# Side-chain substitutions in an antibody Fv against a DUF2917 protein

The target is a DUF2917 domain-containing protein from Sulfuritalea sp., possibly a single domain of it.

Target sequence: MPTAQTLLLHPDRPLCLDAARGAELRVDAGIVWITVGGVAGDVFLAAGECYRVPGRGRVLAEAMRGTASVRLESAARRAIPIRFEAA

Starting Fv: VH: EVQLVQSGAEVKKPGASVKVSCKASGYDFLDDGISWVRQAPGQRLEWMGYIYPYFNIAKYNEKFTGRVTITRDTSASTAYMELSSLRSEDTAVYYCARLSEYETPILTVALDYWGQGTLVTVSS VL: DIQMTQSPSSLSASVGDRVTITCRASQDISKKLNWYQQKPGKAPKLLLYYASNLESGVPSRFSGSGSGTDYTLTISSLQPEDFATYFCQQTYRLPFTFGGGTKVEIK

This is the structural model for those sequences.
């Protein structure tokens, strides 16, 4: 069963995802800075962009300035566990 | 009052480049994106790209890959769109517009203030 | 690219009429849809965002509805200043795309 979650991100409160390979992050508003453990390079997504998580490493996603809106979509049967970490 | 004021009309030959400016006032230039949209005579609006001035992050319509560059000068509160290798089908009115964020059930974006438009005519 | 199809392409109406314009997306856009009004020789003006939310300063006779792929703009009682071309725009996925427009003319 596909799952989808809409999340509001803030600059000092990064979103952390584990076991998220293959999930899609869709940015509806704002600018999001994404890193994936074991994947080189930072990714910067802005409104209207999508990113499919390519690897098994920990995903960190953070709004670069102000609030960002992200939709997390997965084809997996279980929702991807999410948590926010203190900056 | 928010205003976006664009540079004047241009007449260009095929193969040339054009650079259109968009000077913003009435808000903090760094707070919102600037989008560029064109409209050929009798045709629909066509999104070309946008820039987020604070981080100098620009995103483009792949249709224009290699031909469009969007930049900004933060000290002048001005965004620029440069289109190279002009063709007759690039004849259009070019608009800049502020890409604003709205709170609703979730955040979303829209183009709330538009410049007056810049006619670019490409003719041999 | 997500294609946006507007219907009708033009219509004629009288002051006071109820006008309905539709916009269809080629895939689900989750209400990430805006409506704009454009008068000849002028830049577009934002009317509605997120399918149904009225931009500040826009008269309440304008309303929007829809979800998924199908969206509607309604003008409940057409006024002389409402004769214009109307465009929808999706912001779900780049490139942002616009509908072909609906020209509303005086009868």
């Amino acid at each position: 069963m596909p799952t989808a979650q809409t999340l509001l991100l803030h600059p000092d409160r990064p979103l952390c995802l584990d076991a998220a390979r293959g999930a899609e992050l869709r940015v509806d508003a704002g600018i999001v800075w994404i890193t994936v453990g074991g994947v080189a390079g930072d990714v910067f997504l802005a409104a209207g962009e999508c990113y499919r998580v390519p690897g098994r490493g920990r995903v960190l996603a953070e709004a670069m300035r102000g609030t960002a809106s992200v939709r997390l979509e997965s084809a997996a049967r279980r929702a991807i566990p999410i948590r926010f970490e203190a900056a | 009052e928010v205003q976006l004021v664009q540079s004047g009309a241009e007449v260009k030959k095929p193969g040339a480049s054009v650079k259109v400016s968009c000077k913003a006032s009435g808000y903090d230039f760094l707070d919102d994106g600037i989008s560029w949209v064109r409209q050929a005579p009798g045709q629909r609006l066509e999104w070309m790209g946008y820039i987020y001035p604070y981080f100098n992050i620009a995103k483009y319509n792949e249709k224009f890959t290699g031909r469009v560059t969007i930049t900004r000068d933060t000290s002048a509160s001005t965004a620029y769109m440069e289109l190279s290798s002009l063709r007759s089908e690039d004849t259009a009115v070019y608009y800049c517009a502020r890409l604003s964020e709205y709170e609703t059930p979730i955040l979303t974006v829209a183009l709330d203030y538009w410049g007056q438009g810049t006619l670019v005519t490409v003719s041999s | 690219d997500i294609q946006m199809t507007q219907s009708p392409s033009s219509l004629s109406a009288s002051v006071g009429d109820r006008v309905t314009i539709t916009c269809r997306a080629s895939q689900d856009i989750s209400k990430k849809l805006n409506w704009y009004q454009q008068k000849p020789g002028k830049a577009p003006k934002l009317l509605l965002y997120y399918a149904s939310n009225l931009e500040s300063g826009v008269p309440s006779r304008f309303s929007g509805s829809g979800s998924g792929t199908d969206y509607t703009l309604t003008i409940s009682s057409l006024q002389p200043e409402d004769f214009a071309t109307y465009f929808c725009q999706q912001t779900y996925r780049l490139p942002f795309t616009f509908g072909g427009g609906t020209k509303v003319e005086i009868k």

The site is a surface of strands and loops. It combines small target residues (A29, A46, A47, G48) and larger nonpolar ones (L8, I31, M64) with the charges of R26, D28, E49, R65 and R71. All structures and binding effects described here are computed, and none is measured. Numbering runs sequentially along each chain, and antibody residues are marked heavy or light.

## 1. Heavy Y52G + light Y92F

If heavy Y52G + light Y92F is introduced, binding is predicted to be far poorer. Heavy Y52, in CDR-H2, rests against target I31 and A46, while light Y92, in CDR-L3, packs against target R26 and hydrogen-bonds to it. The mutant has no reliable pose, and either the missing ring or the missing hydroxyl could be responsible.

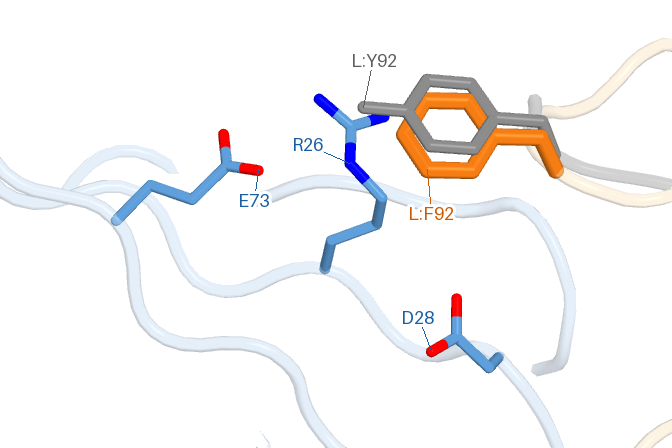
Light Y92F overlaid on the earlier pose near target R26, D28 and E73, with the old side chain gray, the new one orange and target residues blue. Each close-up shows one of several predicted models, with close polar atoms joined by dashes; some don't hold up in repeat predictions, and the text doesn't count them.

## 2. Heavy Y54R + light Y92M

Against the running best, heavy Y54R + light Y92M gives much worse computed binding. Heavy Y54 lies against target R65, so arginine would bring two positive charges together. Methionine at light 92 gives up both ring and hydroxyl beside target R26. No dependable pose separates these explanations.

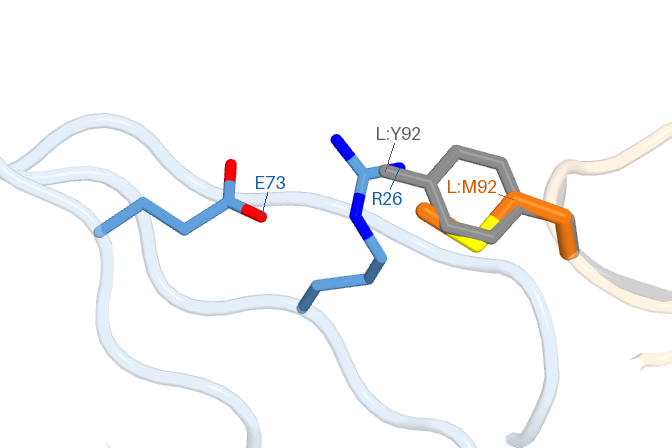
Light Y92M overlaid on the earlier pose, with target R26 and E73.

## 3. Heavy I106Y + heavy T108R

Heavy I106Y + heavy T108R is predicted to reduce affinity. In CDR-H3, I106 contacts target T6, and T108 grazes target D28 and A29. Neither replacement holds a steady contact. Heavy E103 gains packing against target L8, but heavy L107 loses T67, A68 and S69, suggesting that bulkier neighbors unseat it.

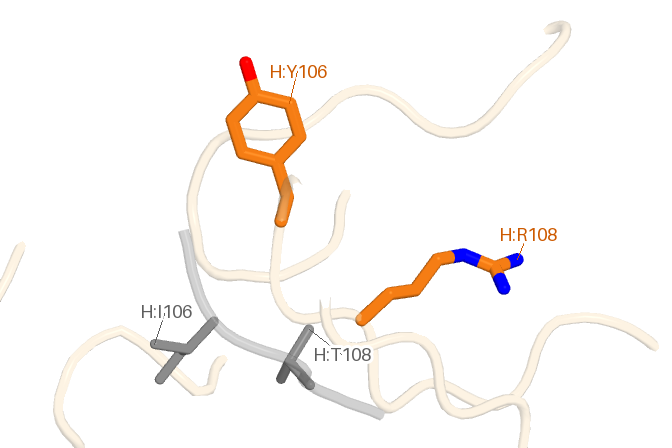
Heavy I106Y + heavy T108R, with the old binder overlaid on the new pose and no target residue close enough to draw.

## 4. Heavy Y50R + heavy L107I

Carrying heavy Y50R + heavy L107I, the Fv is expected to bind much less strongly. Heavy Y50 packs against target A46 and hydrogen-bonds to the A47 backbone. Heavy L107 nestles among target L8, A29, T67, A68 and S69. The pose becomes uncertain, perhaps because a charge suits the alanine patch poorly or because isoleucine branches too near the backbone.

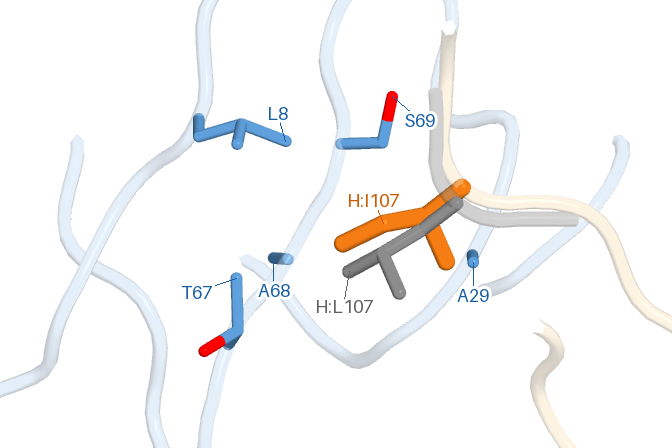
Heavy L107I overlaid on the earlier pose among target L8, A29, T67, A68 and S69.

## 5. Heavy Y54L + heavy L107M

In this model, heavy Y54L + heavy L107M leaves the Fv far worse at binding, with no trustworthy pose. Both replacements are hydrophobic, but leucine offers target R65 no aromatic face, and methionine lacks the forked shape that fits beside target L8 and A29. Hydrophobicity alone appears insufficient at one or both positions.

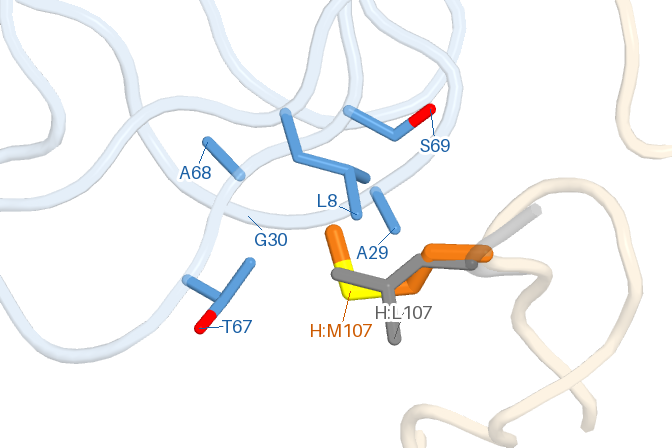
Heavy L107M overlaid on the earlier pose near target L8, A29 and T67 to S69.

## 6. Light R93Y + light F96L

With light R93Y + light F96L, predicted binding is far poorer. Tyrosine removes a positive charge close to target R26, which should relieve repulsion, but leucine removes the ring covering target A47. Lost packing may outweigh the relief, although no convincing pose emerges to show this.

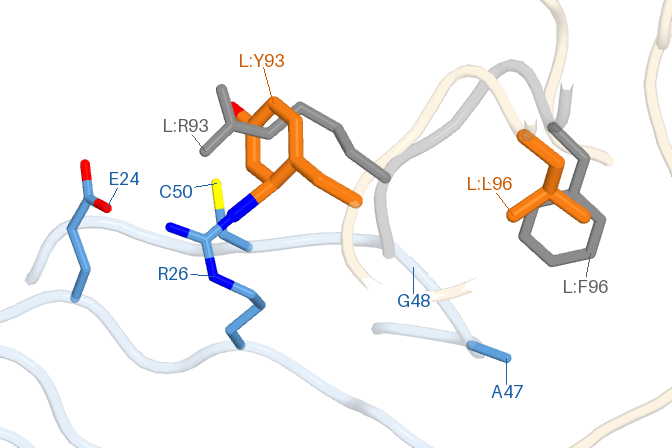
Light R93Y + light F96L near target R26, A47 and G48.

## 7. Heavy L107W + heavy V109R

Heavy L107W + heavy V109R scores much worse than the running best in predicted binding. Heavy V109 sits against target A29 and A47, sharing A29 with heavy L107. Two large side chains, one charged, plausibly overcrowd this close fit, and the mutant finds no settled pose.

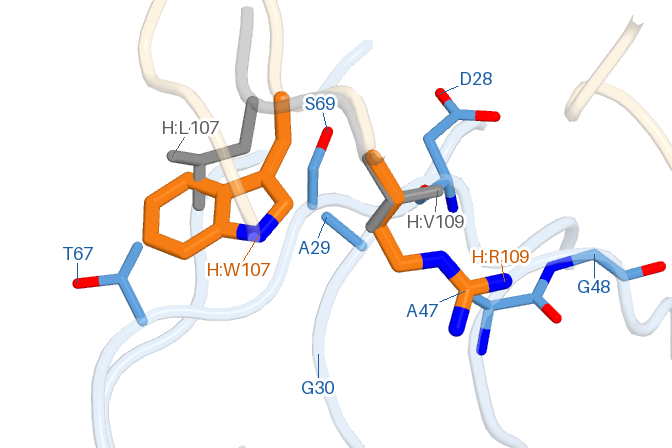
Heavy L107W + heavy V109R overlaid on the earlier pose near target A29, A47, T67 and S69.

## 8. Heavy T104A + light R93E

Heavy T104A + light R93E is predicted to enhance affinity. Glutamate turns the like-charge encounter with target R26 into a salt bridge, and light Y92 gains a backbone hydrogen bond to the same arginine. Heavy 104 has no steady target contact before or after, making charge reversal the likelier explanation, though it is not tested alone. This mutant becomes the running best.

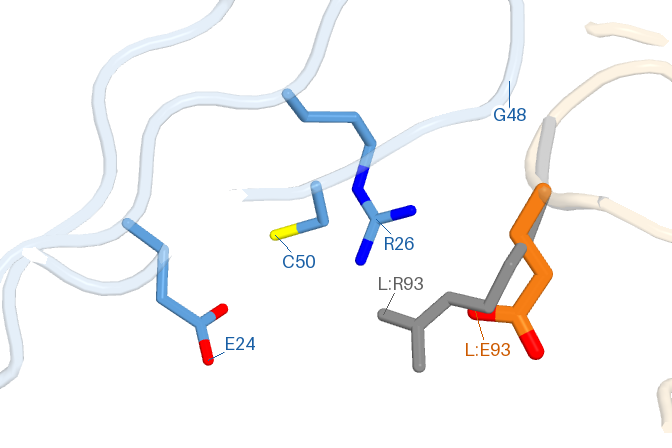
Light R93E with target E24, R26, G48 and C50.

## 9. Heavy Y50F + heavy V109I

If the Fv takes heavy Y50F + heavy V109I, it is expected to bind far more weakly. Phenylalanine cannot supply the side-chain hydrogen bond to the target A47 backbone, and isoleucine adds a carbon against target A29 and A47. That such conservative substitutions leave no reliable pose suggests an exacting fit here.

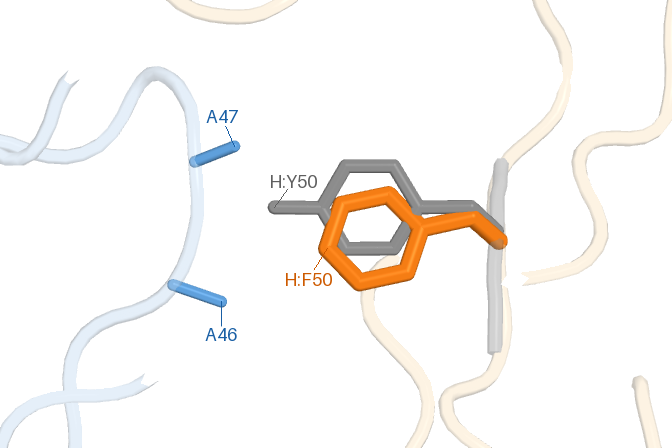
Heavy Y50F overlaid on the earlier pose beside target A46 and A47.

## 10. Heavy G33A + light K32R

In the model, heavy G33A + light K32R makes the Fv better at binding. In CDR-L1, arginine retains lysine's salt bridge with target D28 and its proximity to the like-charged R71, but loses the packing against D28. Heavy 33, in CDR-H1, makes no steady contact either way. The contacts do not explain the gain, though arginine's broader charged group or a stiffer loop might. Both substitutions are carried forward.

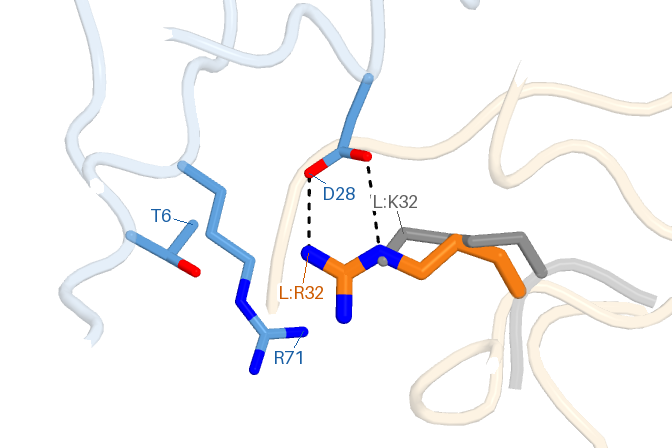
Light K32R with target T6, D28 and R71.

## 11. Heavy A104T + light E93R

If heavy A104T + light E93R is made, restoring two starting residues, modelled binding is poorer. The salt bridge to target R26 disappears, and arginine only brushes R26 and G48. Heavy 104 still lacks steady contact, while heavy L107 loses target L8 and gains a backbone hydrogen bond to S69. The result is consistent with a preference for acid at light 93.

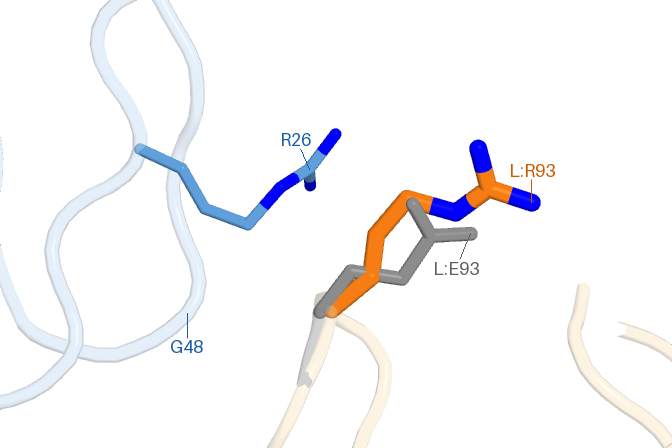
Light E93R beside target R26 and G48.

## 12. Heavy Y102V + light K31N

Relative to the running best, heavy Y102V + light K31N gives better computed binding. Neither position touches the target steadily, before or after. However, heavy E101 gains a hydrogen bond to target T67, and heavy L107 a backbone hydrogen bond to target S69. CDR-H3 may settle more favorably, though neither substitution can be credited alone. This mutant is the new running best.

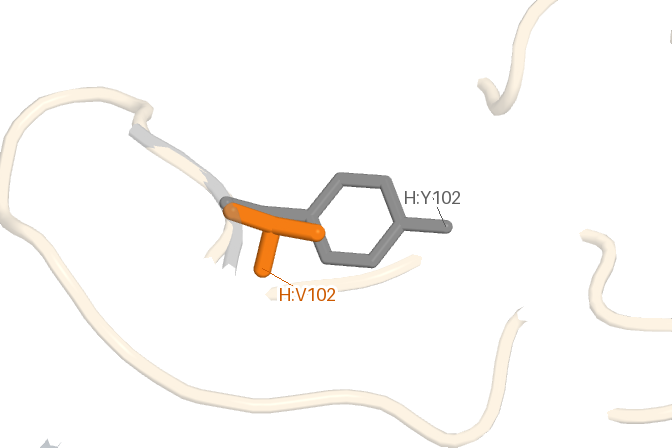
Heavy Y102V, with no target residue close enough to draw.

## 13. Heavy Y52N + heavy E101L

Heavy Y52N + heavy E101L is predicted to reduce affinity greatly, and the pose is unresolved. Asparagine, like glycine earlier, probably cannot replace a ring against target I31 and A46. Heavy E101 packs against target A29 and hydrogen-bonds to T67, a bond that leucine's side chain cannot make.

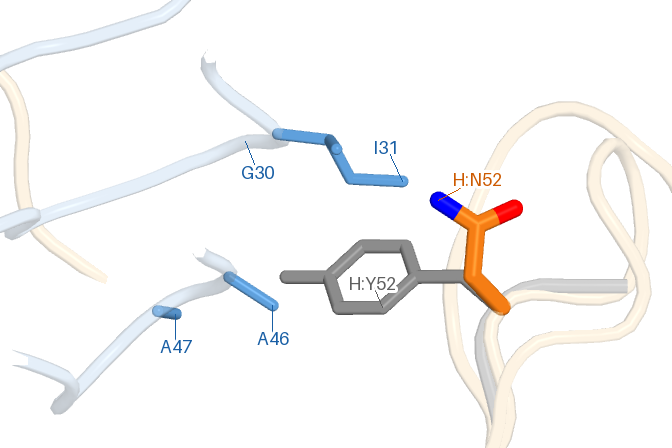
Heavy Y52N overlaid on the earlier pose near target G30, I31, A46 and A47.

## 14. Light E93F + light L94G

With light E93F + light L94G, the Fv is expected to bind much less strongly. Phenylalanine forfeits the salt bridge to target R26. Light L94 packs against target G48 and E49 and shares a backbone hydrogen bond with G48. Glycine removes that packing and may loosen the backbone, but no firm pose is available to confirm it.

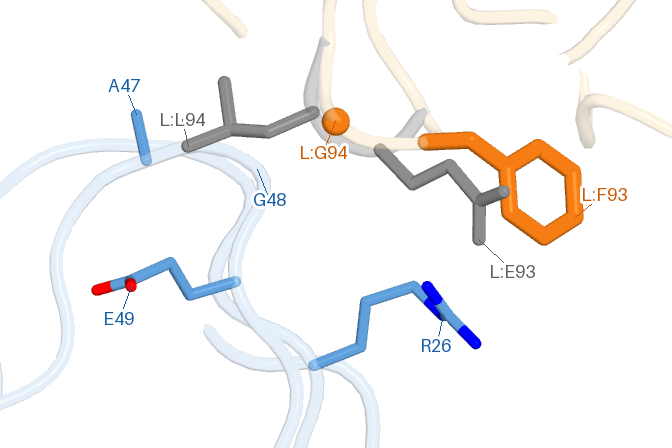
Light E93F + light L94G overlaid on the earlier pose near target R26, G48 and E49.

## 15. Heavy L30I + light L94E

In this model, heavy L30I + light L94E leaves binding far worse and the pose undetermined. Heavy L30 makes only glancing contact with target R65, so suspicion falls mainly on light 94. Glutamate there would replace nonpolar packing with a negative charge beside target E49.

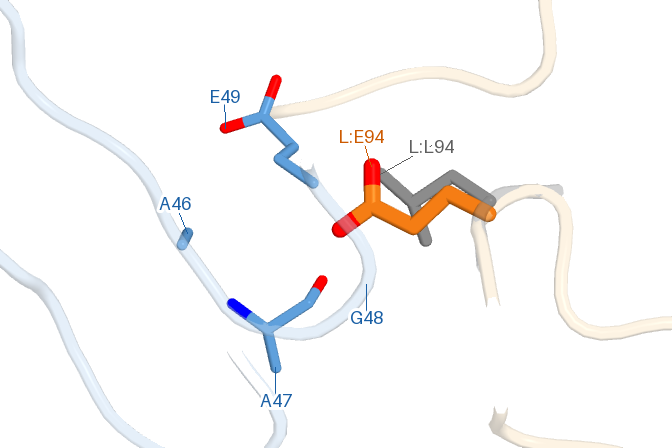
Light L94E overlaid on the earlier pose beside target A46 to E49.

## 16. Heavy E101L + light Y92W

If heavy E101L + light Y92W is introduced, binding is predicted to be far poorer. The contacts of heavy 101 with target A29 and T67 vanish, as do those of light 92 with target R26. The pose shifts, heavy K59 loses target A46, and heavy L107 loses L8 and S69. The two original residues may help hold the Fv in register.

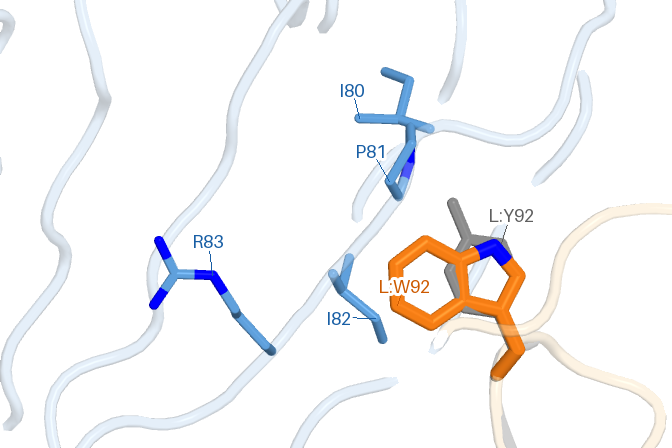
Light Y92W with target I80, P81, I82 and R83, the old binder overlaid on the new pose.

## 17. Heavy T108A + light R32A

Against the running best, heavy T108A + light R32A gives worse computed binding. Heavy 108 still skims target D28 and A29, whereas light 32 loses its salt bridge to D28, the likelier cause. Heavy L107 also loses target S69. New packing of heavy I106 against target D28 and a backbone hydrogen bond from light Y92 to target R26 apparently do not compensate.

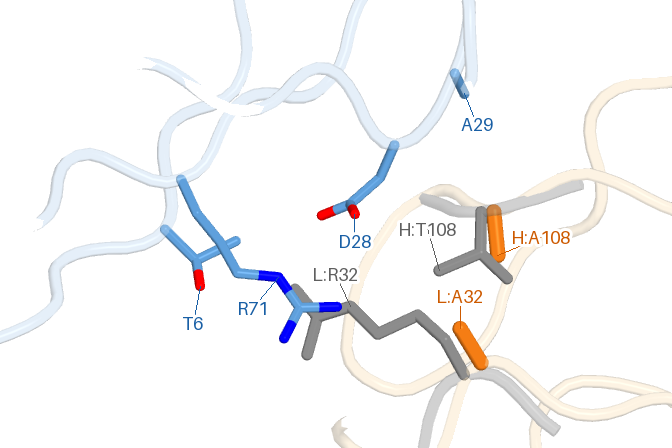
Light R32A + heavy T108A with target T6, D28, A29 and R71.

## What the target wants from a binder

The best design overall is mutant 12, carrying heavy G33A + Y102V + T104A and light K31N + K32R + R93E. Its interface is modelled with confidence, and its predicted binding is far better than that of the starting Fv.

Final Fv: VH: EVQLVQSGAEVKKPGASVKVSCKASGYDFLDDAISWVRQAPGQRLEWMGYIYPYFNIAKYNEKFTGRVTITRDTSASTAYMELSSLRSEDTAVYYCARLSEVEAPILTVALDYWGQGTLVTVSS VL: DIQMTQSPSSLSASVGDRVTITCRASQDISNRLNWYQQKPGKAPKLLLYYASNLESGVPSRFSGSGSGTDYTLTISSLQPEDFATYFCQQTYELPFTFGGGTKVEIK

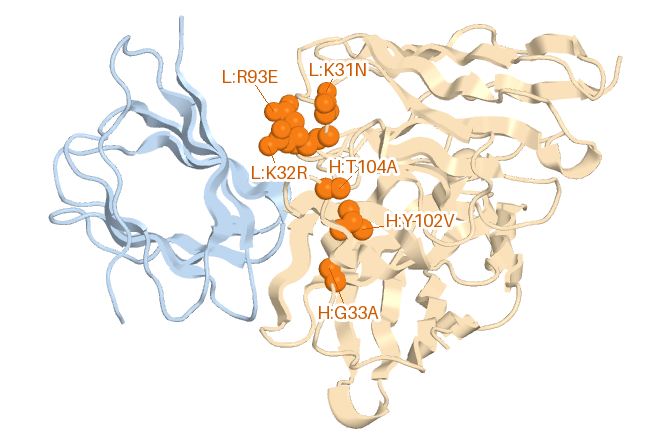
The final complex, with the target pale blue, the binder pale orange and side chains that differ from the start as orange spheres.

Because substitutions come in pairs, preferences at single positions remain inferences. The predictions favor complementary charges: light E93 against target R26, light R32 against target D28, heavy K59 against target E49, and heavy D28 and D31 against target R65.

They also favor keeping the original packing residues. Aromatic rings at heavy 50, 52, 54 and 55 and light 96 cover target I31, A46, A47, M64 and R65. Leucine suits heavy 107 and light 94, and compact valine suits heavy 109. Heavy Y50, heavy E101 and light Y92 supply hydrogen bonds to the target A47 backbone, T67 and R26, respectively.

The models argue against like charges facing target R26, E49 or R65, added bulk at heavy 106 to 109, and removal of these rings or hydrogen-bonding groups. Predicted gains come instead from mutants that preserve this core while altering charged contacts and loop residues that make no steady contact with the target.